# Designing a minibinder against a putative pterin-4-alpha-carbinolamine dehydratase

The target is a putative pterin-4-alpha-carbinolamine dehydratase from *Azoarcus* sp.

Target sequence: MLNELSTRKCTPCQGGMPALDRSEAERYLSQAPGWSLADNGSRIERHYSFRDYRSALRFVVDLSQLAEDEGHHPDISFGWGHATVSWQTKKIKGLHENDFIMAAKTDQIAGDGNGSA

Starting binder: MEELEFDYEGIASAILEELKKNGSFRLTLYSNDDDGDYLTLEVEFDEDEFNEEDLEELKEAFIMILRWFFRRD

Computed backbone of the complex, before any changes:
């Protein structure tokens, strides 16, 4: 059940579409534990912990490659032993189903045993 | 336009120099496939936490990521 989103592919988002409202976003969030709403509900964000710099860097590289493959890109901040990832559909300045699909895939790249925040 | 696509290593080295000087660096790369979509990478550096191998791996990662965004040649 929690991996259902991670098996889906991103779909093109048409400009001018309304962003998900808070109720809709929270429904998706129930399927993406560890992610929280940010920026007045216009984006989602999660912190990850790693044992060292190399582990964090590998996560960032793998996530960047996934983002390029899916055509949907995140904001990433990282350093020794940590990374923070934020998703938003910039075209609509808000949340779209793709953001939650990517959040689920992000969690898979980080792995179940990463000891996230 | 080989000169424009050329020196990913040089760009990555310059980023590392700015990172060492300032303690952090932010890189924003815009996607051509989706208007307004972009990747933002912000890296934090602490000389006491990083060793020389970490810096080389970071340099290699920037080269790889830059190549992905400019591979349209």
């Amino acid at each position: 059940m929690l991996n259902e989103l991670s098996t889906r592919k991103c779909t093109p988002c048409q400009g001018g579409m309304p962003a998900l409202d808070r109720s809709e976003a929270e429904r998706y969030l129930s399927q993406a534990p560890g992610w929280s709403l940010a920026d007045n509900g216009s984006r989602i964000e999660r912190h990850y912990s790693f044992r060292d710099y190399r582990s964090a860097l590998r996560f960032v590289v793998d996530l960047s490659q996934l983002a390029e493959d899916e055509g949907h890109h995140p904001d990433i901040s990282f350093g020794w032993g940590h990374a923070t990832v934020s998703w938003q559909t910039k075209k609509i300045k808000g949340l779209h189903e793709n953001d939650f699909i990517m959040a689920a895939k992000t969690d898979q790249i980080a792995g179940d045993g990463n000891g996230s925040a | 336009m080989e000169e424009l696509e050329f020196d990913y290593e040089g760009i990555a080295s310059a980023i590392l120099e700015e990172l060492k000087k300032n303690g952090s660096f932010r890189l924003t790369l815009y996607s051509n496939d989706d208007d307004g979509d972009y990747l933002t990478l912000e890296v934090e550096f602490d000389e006491d936490e990083f060793n020389e191998e970490d810096l080389e791996e970071l340099k290699e990662a920037f080269i790889m990521i830059l190549r992905w965004f400019f591979r349209r040649d």

All structures and binding changes here come from computer predictions, not measurements.

## W68I + F69Y

What happens when two helix aromatics change? The binder's W68 touches the target's V61, S64 and Q65, and F69 touches target H73.

Predicted affinity rises, making this the best design so far. I68 meets target Q65 and E68. Y69 retains H73, adds S64 and E68, and hydrogen-bonds to the S64 backbone, a plausible benefit of its hydroxyl.

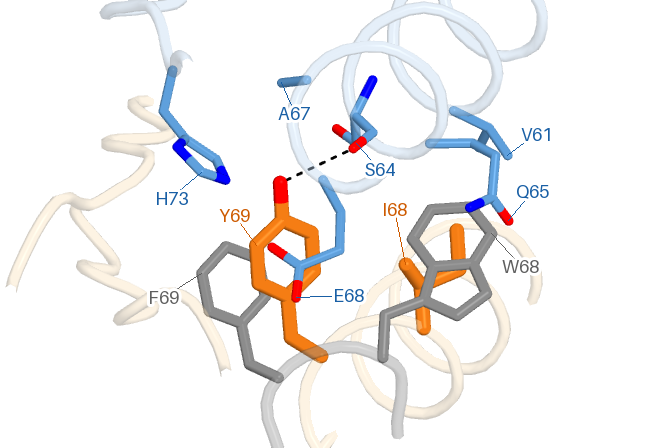
W68I + F69Y near target S64, Q65, E68 and H73, with old side chains gray, new ones orange and target residues blue. Each close-up shows one of several predicted models, with close polar atoms joined by dashes; only those that persist from model to model count as bonds in the text.

## L39Q + I65L

Can the binder's strand take an amide? L39 rests against target H73, P74 and I76, while helix residue I65 meets V61 and S64.

The pair badly underperforms in silico and is dropped. Q39 hydrogen-bonds to target S64 but loses I76, and L65 loses S64. The bond may not repay the lost packing.

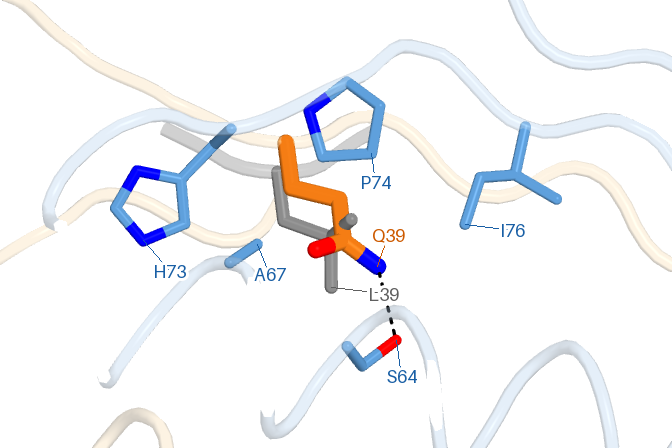
L39Q beside target S64, H73, P74 and I76.

## E57D + M64K + I68D

How does a more charged helix fare? Binder E57 forms a salt bridge with target R54, M64 touches V61, and I68 touches Q65 and E68.

Predicted affinity falls sharply, so none is kept. D57 and K64 retain their partners, but D68 barely reaches the target, whose E68 may repel it.

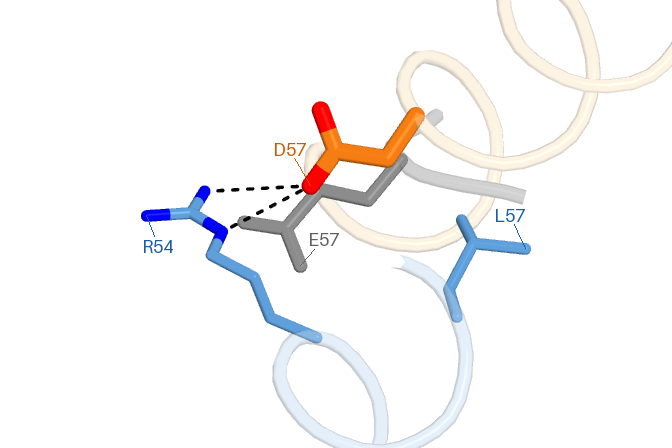
E57D beside target R54 and L57.

## D33K + E42T + E57L

What about replacing three acids? Binder D33 grazes target G71, E42 lies against S77 with its backbone bonded to I76 and F78, and E57 pairs with R54.

The trio is expected to help and becomes the best design so far. K33 settles against target G71, T42 preserves the strand contacts, and L57 touches R54 without a salt bridge. Threonine's preference for strands may contribute, though no substitution is isolated.

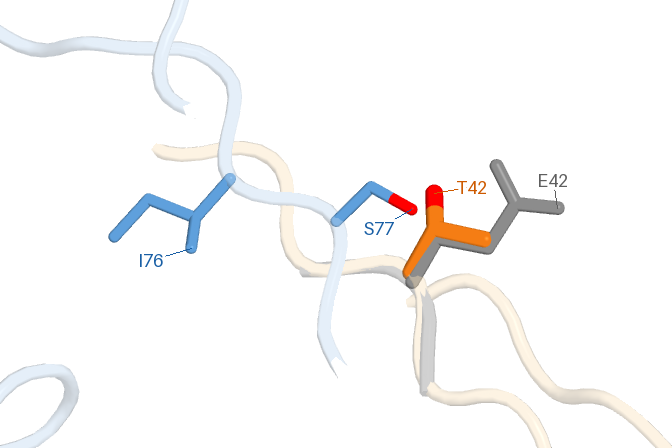
E42T beside target I76 and S77.

## V43I + E49K + I65L

Do two isosteric or near-isosteric swaps and a charge reversal matter? Binder V43 touches target F78, E49 touches W80, and I65 meets V61 and S64.

Together they are predicted to be harmful and are discarded. I43 and K49 keep their partners, and K49 adds a backbone hydrogen bond. L65 pulls away from both of its partners, making it the likeliest culprit.

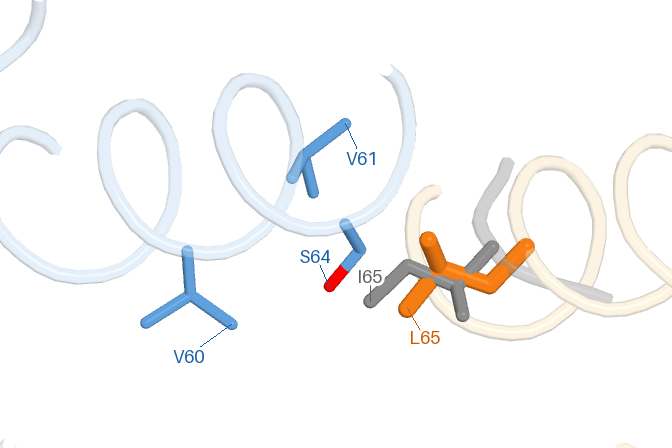
I65L beside target V60, V61 and S64.

## N32Y + L39E

Will an acid suit position 39? Binder L39 now touches target S64, H73, P74 and I76, and N32 makes a backbone hydrogen bond with E68.

Predicted affinity drops steeply, and the pair is rejected. The binder shifts, with E39 bonding to target H72 and H73 and Y32 finding no steady partner. Binder D37 loses its H73 bonds, perhaps displaced by the new acid.

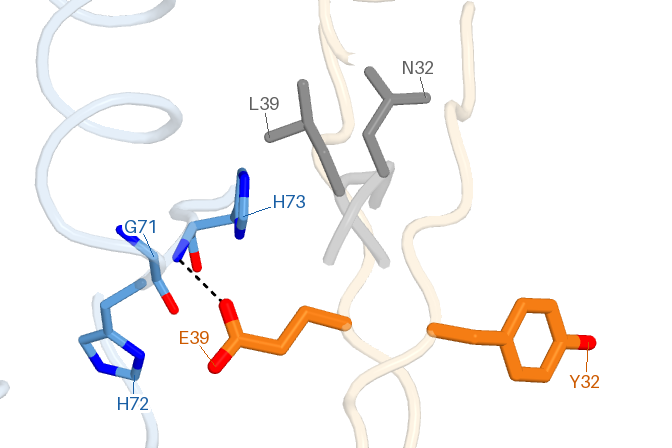
N32Y + L39E near target G71, H72 and H73, with the old binder laid onto the new pose.

## E49A + Y69L

Can smaller side chains serve? Binder E49 touches target W80, while Y69 bonds to S64 and touches E68 and H73.

This variant does far worse in silico and is set aside. A49 still reaches target W80, but L69 retains only E68, suggesting that tyrosine's reach and hydroxyl matter.

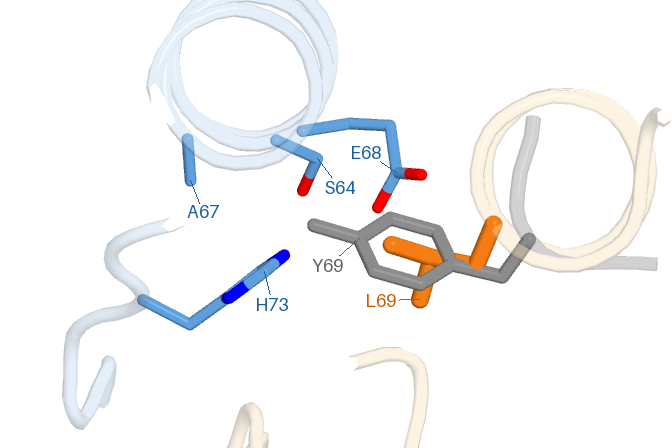
Y69L beside target S64, E68 and H73.

## L41A + D46W + L57Y

What if bulk is redistributed? Binder L41 touches target I76, L57 touches R54, and D46 has no steady partner.

The combination is expected to hurt greatly and goes no further. No reliable binding arrangement emerges, so contacts cannot explain it, though alanine may leave a hydrophobic gap.

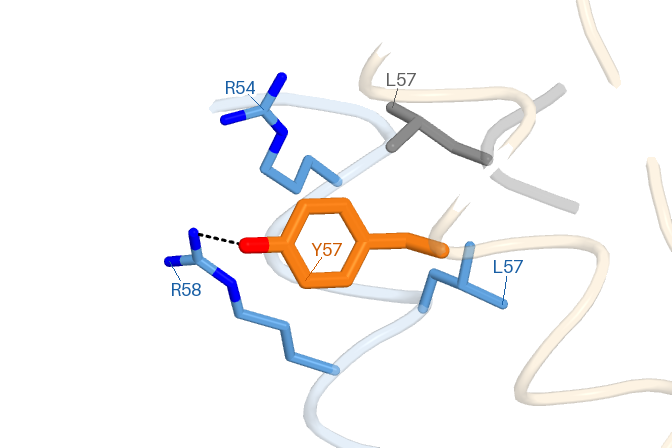
L57Y with target R54, L57 and R58.

## D35Y + A61F + Y69N

Is there room for a ring mid-helix? Binder A61 touches target L57, D35 pairs with K91, and Y69 spans S64, E68 and H73.

Predicted affinity falls heavily, so all three are dropped. F61 adds target V60, V61 and F78, but Y35 loses the salt bridge and N69 only brushes E68. These losses may outweigh the ring's extra contacts.

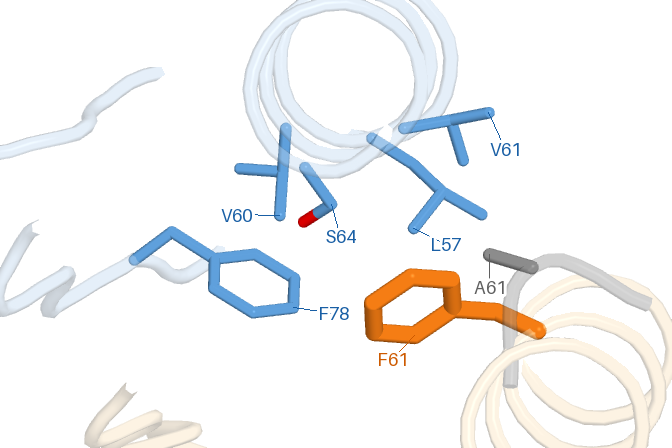
A61F among target L57, V60, V61 and F78.

## K33H + T42L + D46F

How do the loops and strand take these replacements? Binder K33 touches target G71, T42 lies against S77, and D46 lacks a steady partner.

They are predicted to be harmless, but offer no clear gain and are not kept. H33 adds a bond to the target's E68 backbone, F46 stays unengaged, and L42 preserves the strand pairing, probably because that relies on backbone atoms.

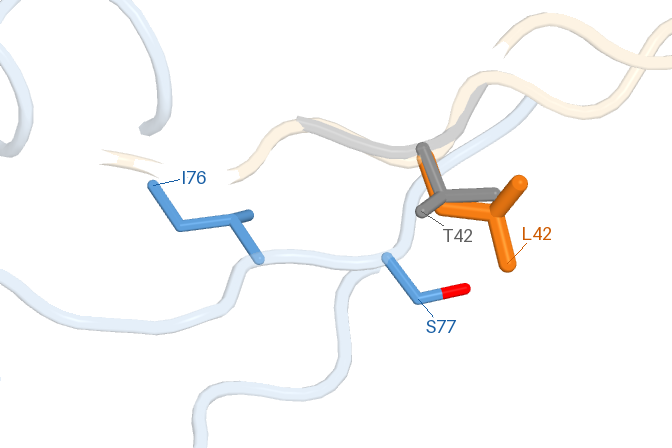
T42L beside target I76 and S77.

## T42Y + I68W

Do larger aromatics fit? Binder T42 sits against target S77, and I68 against Q65 and E68.

The pair underperforms in silico and is left behind. Y42 keeps the strand contacts, while W68 touches only target Q65. Tryptophan may suit this spot less well than isoleucine.

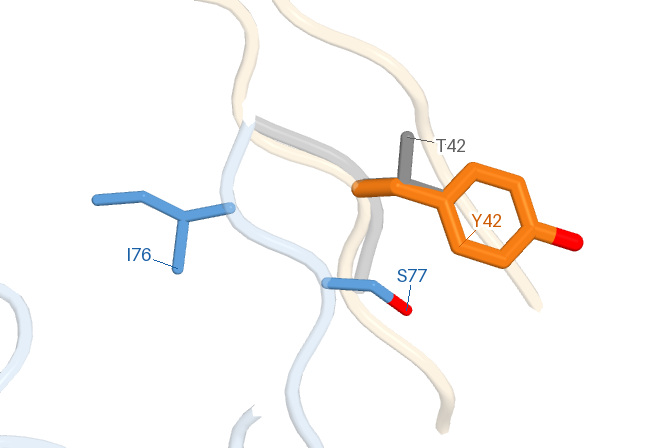
T42Y beside target I76 and S77.

## D37S + L41F

What comes of shrinking an acid and enlarging a leucine? Binder D37 bonds to target H73's side chain and backbone and pairs with K90, while L41 touches I76.

Predicted affinity plunges, and neither stays. F41 adds target V60 and F78, but S37 keeps only a side-chain bond to H73. The missing carboxylate, or crowding by the ring, could be responsible.

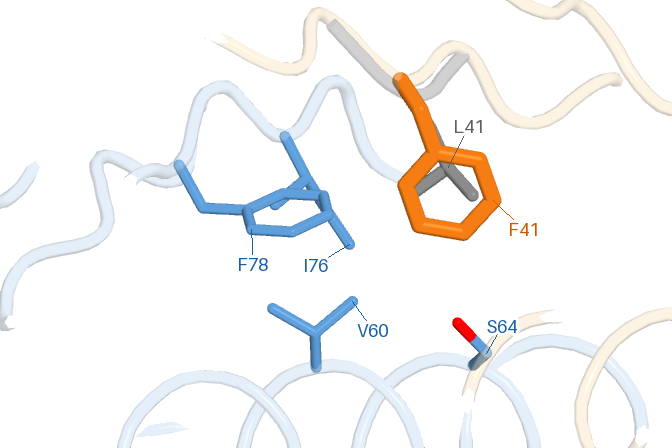
L41F among target V60, I76 and F78.

## T40M + F50Y + I65P

Can strand, loop and helix change together? Binder T40 bonds to target P74, D75 and I76, F50 touches Y53 and W80, and I65 meets V61 and S64.

The set is predicted to be very harmful and is discarded. The binder finds no dependable placement. Proline disrupting the helix is a plausible cause, but remains unproven.

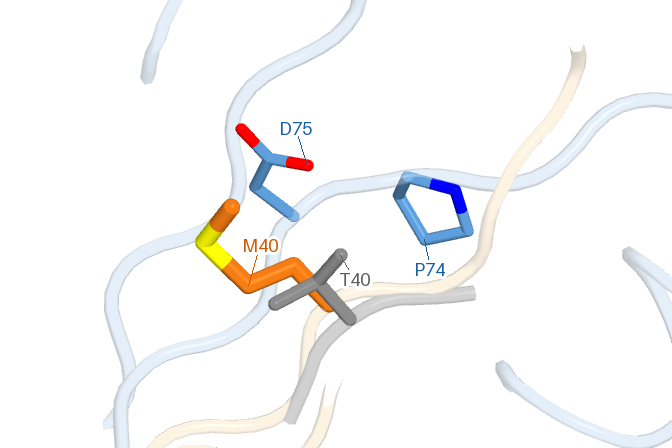
T40M with target P74 and D75.

## S31L + D37N + F50I

How much do these loop residues matter? Binder S31 bonds to target E68, D37 holds H73 and K90, and F50 touches Y53 and W80.

Predicted affinity falls a long way, ruling out the trio. L31 trades its bond for contact with target H73, and I50 loses W80. N37 bonds to G71 and H73 but cannot form the K90 salt bridge, again suggesting that charge matters there.

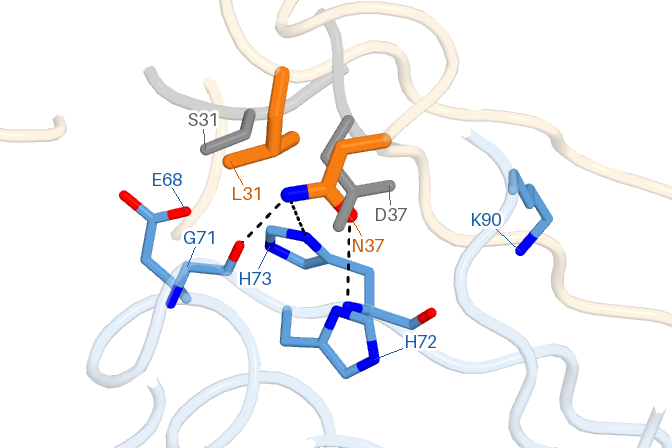
S31L + D37N near target E68, G71, H73 and K90.

## L39F + D54A + A61R

Could position 39 take a ring? Binder L39 touches target S64, H73, P74 and I76, D54 meets Y53 and bonds to W80, and A61 touches L57.

These substitutions are expected to hurt severely and are dropped. F39 loses target S64 and I76, A54 loses the W80 bond, and R61 approaches the like-charged R58. Any of these could contribute.

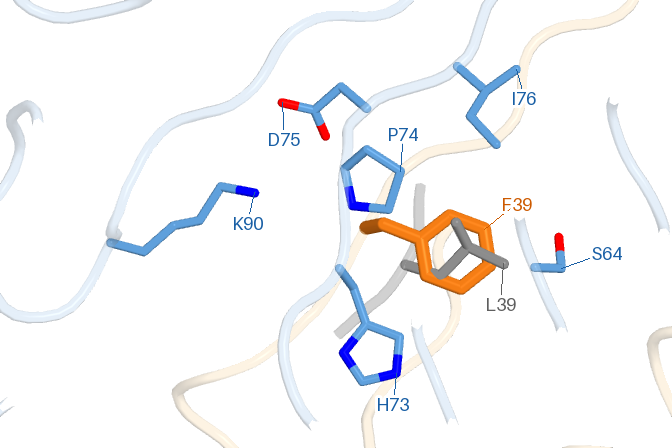
L39F beside target S64, H73, P74 and I76.

## L41K + I68A

Are these aliphatic residues replaceable? Binder L41 touches target I76, and I68 touches Q65 and E68.

The variant fares much worse in silico and is abandoned. Its placement is too uncertain to read contacts, but burying lysine against a hydrophobic patch is probably costly.

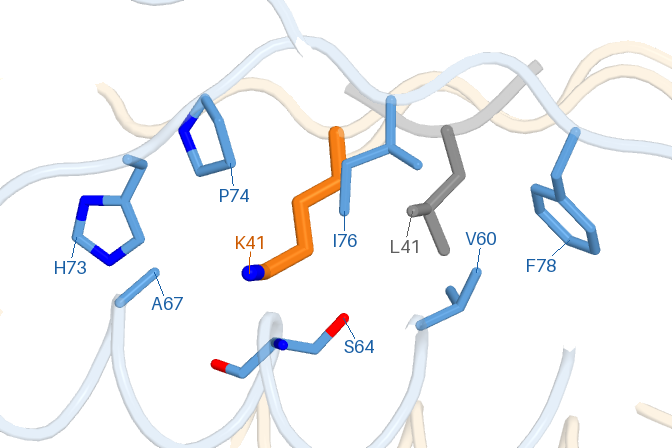
L41K near target V60, I76 and F78, with the variant laid onto the earlier design's pose.

## V43I + E49K + F62L

What if V43I + E49K returns with another partner? Binder V43 touches target F78, E49 touches W80, and F62 has no steady target contact.

Predicted affinity rises, and all three are kept. I43 and K49 touch the same partners and L62 has none, so contacts do not explain the gain. The earlier loss may reflect I65L, or F62L may help within the binder.

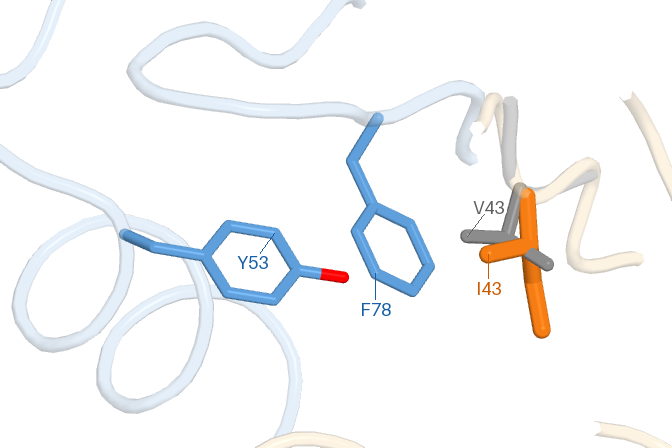
V43I beside target Y53 and F78.

## L39M + M64Q + I65L

How do these similar-sized replacements fare? Binder L39 touches target S64, H73, P74 and I76, M64 touches V61, and I65 meets V61 and S64.

They are expected to hurt and are not adopted. M39 and Q64 keep their partners, but L65 again loses target S64, hinting that isoleucine's shape fits better.

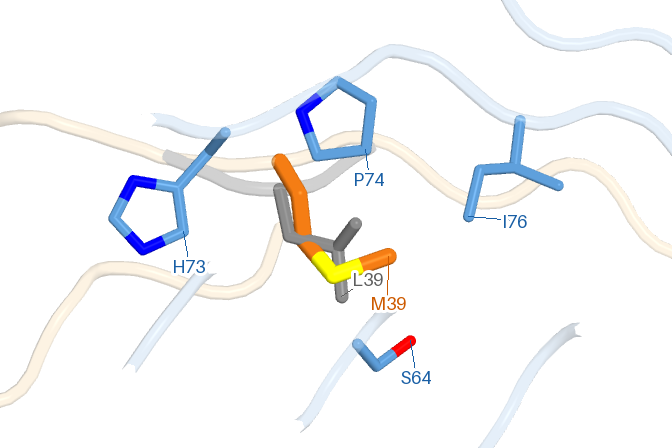
L39M beside target S64, H73, P74 and I76.

## What this target wants

The best design overall carries D33K + E42T + V43I + E49K + E57L + F62L + W68I + F69Y. It far outperforms the start in silico, with a confidently predicted interface.

Final binder: MEELEFDYEGIASAILEELKKNGSFRLTLYSNKDDGDYLTLTIEFDEDKFNEEDLELLKEALIMILRIYFRRD

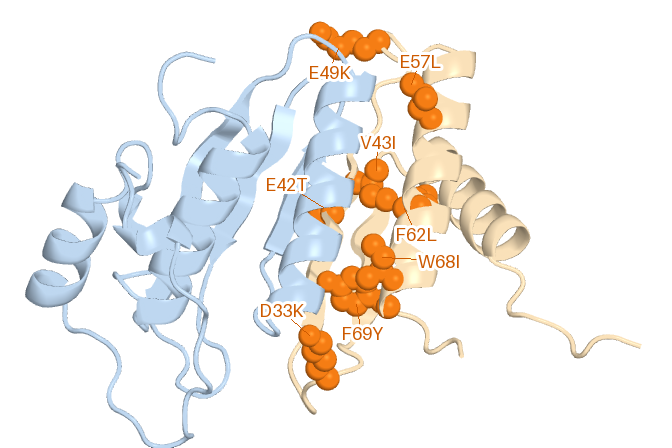
The final complex, with the target pale blue, the binder pale orange and side chains that differ from the start as orange spheres.

The predictions favor a binder strand whose backbone, at positions 40, 42 and 44, pairs with target P74, I76 and F78. Aliphatic L39, L41 and I43 cover that stretch, while position 42 appears more tolerant. In the loops, they favor aspartate at 37 for target H73 and K90, and an aromatic at 50 for Y53 and W80.

On the binder's helix, they favor D54 bonding to target W80, small A61 against target L57, isoleucines at 65 and 68 along the target's helix, and tyrosine at 69 reaching the S64 backbone.

Although substitutions were always tested in groups, the predictions argue against polar or aromatic residues at binder position 39, replacing L41, neutralizing D37, leucine or proline at 65, and shortening Y69.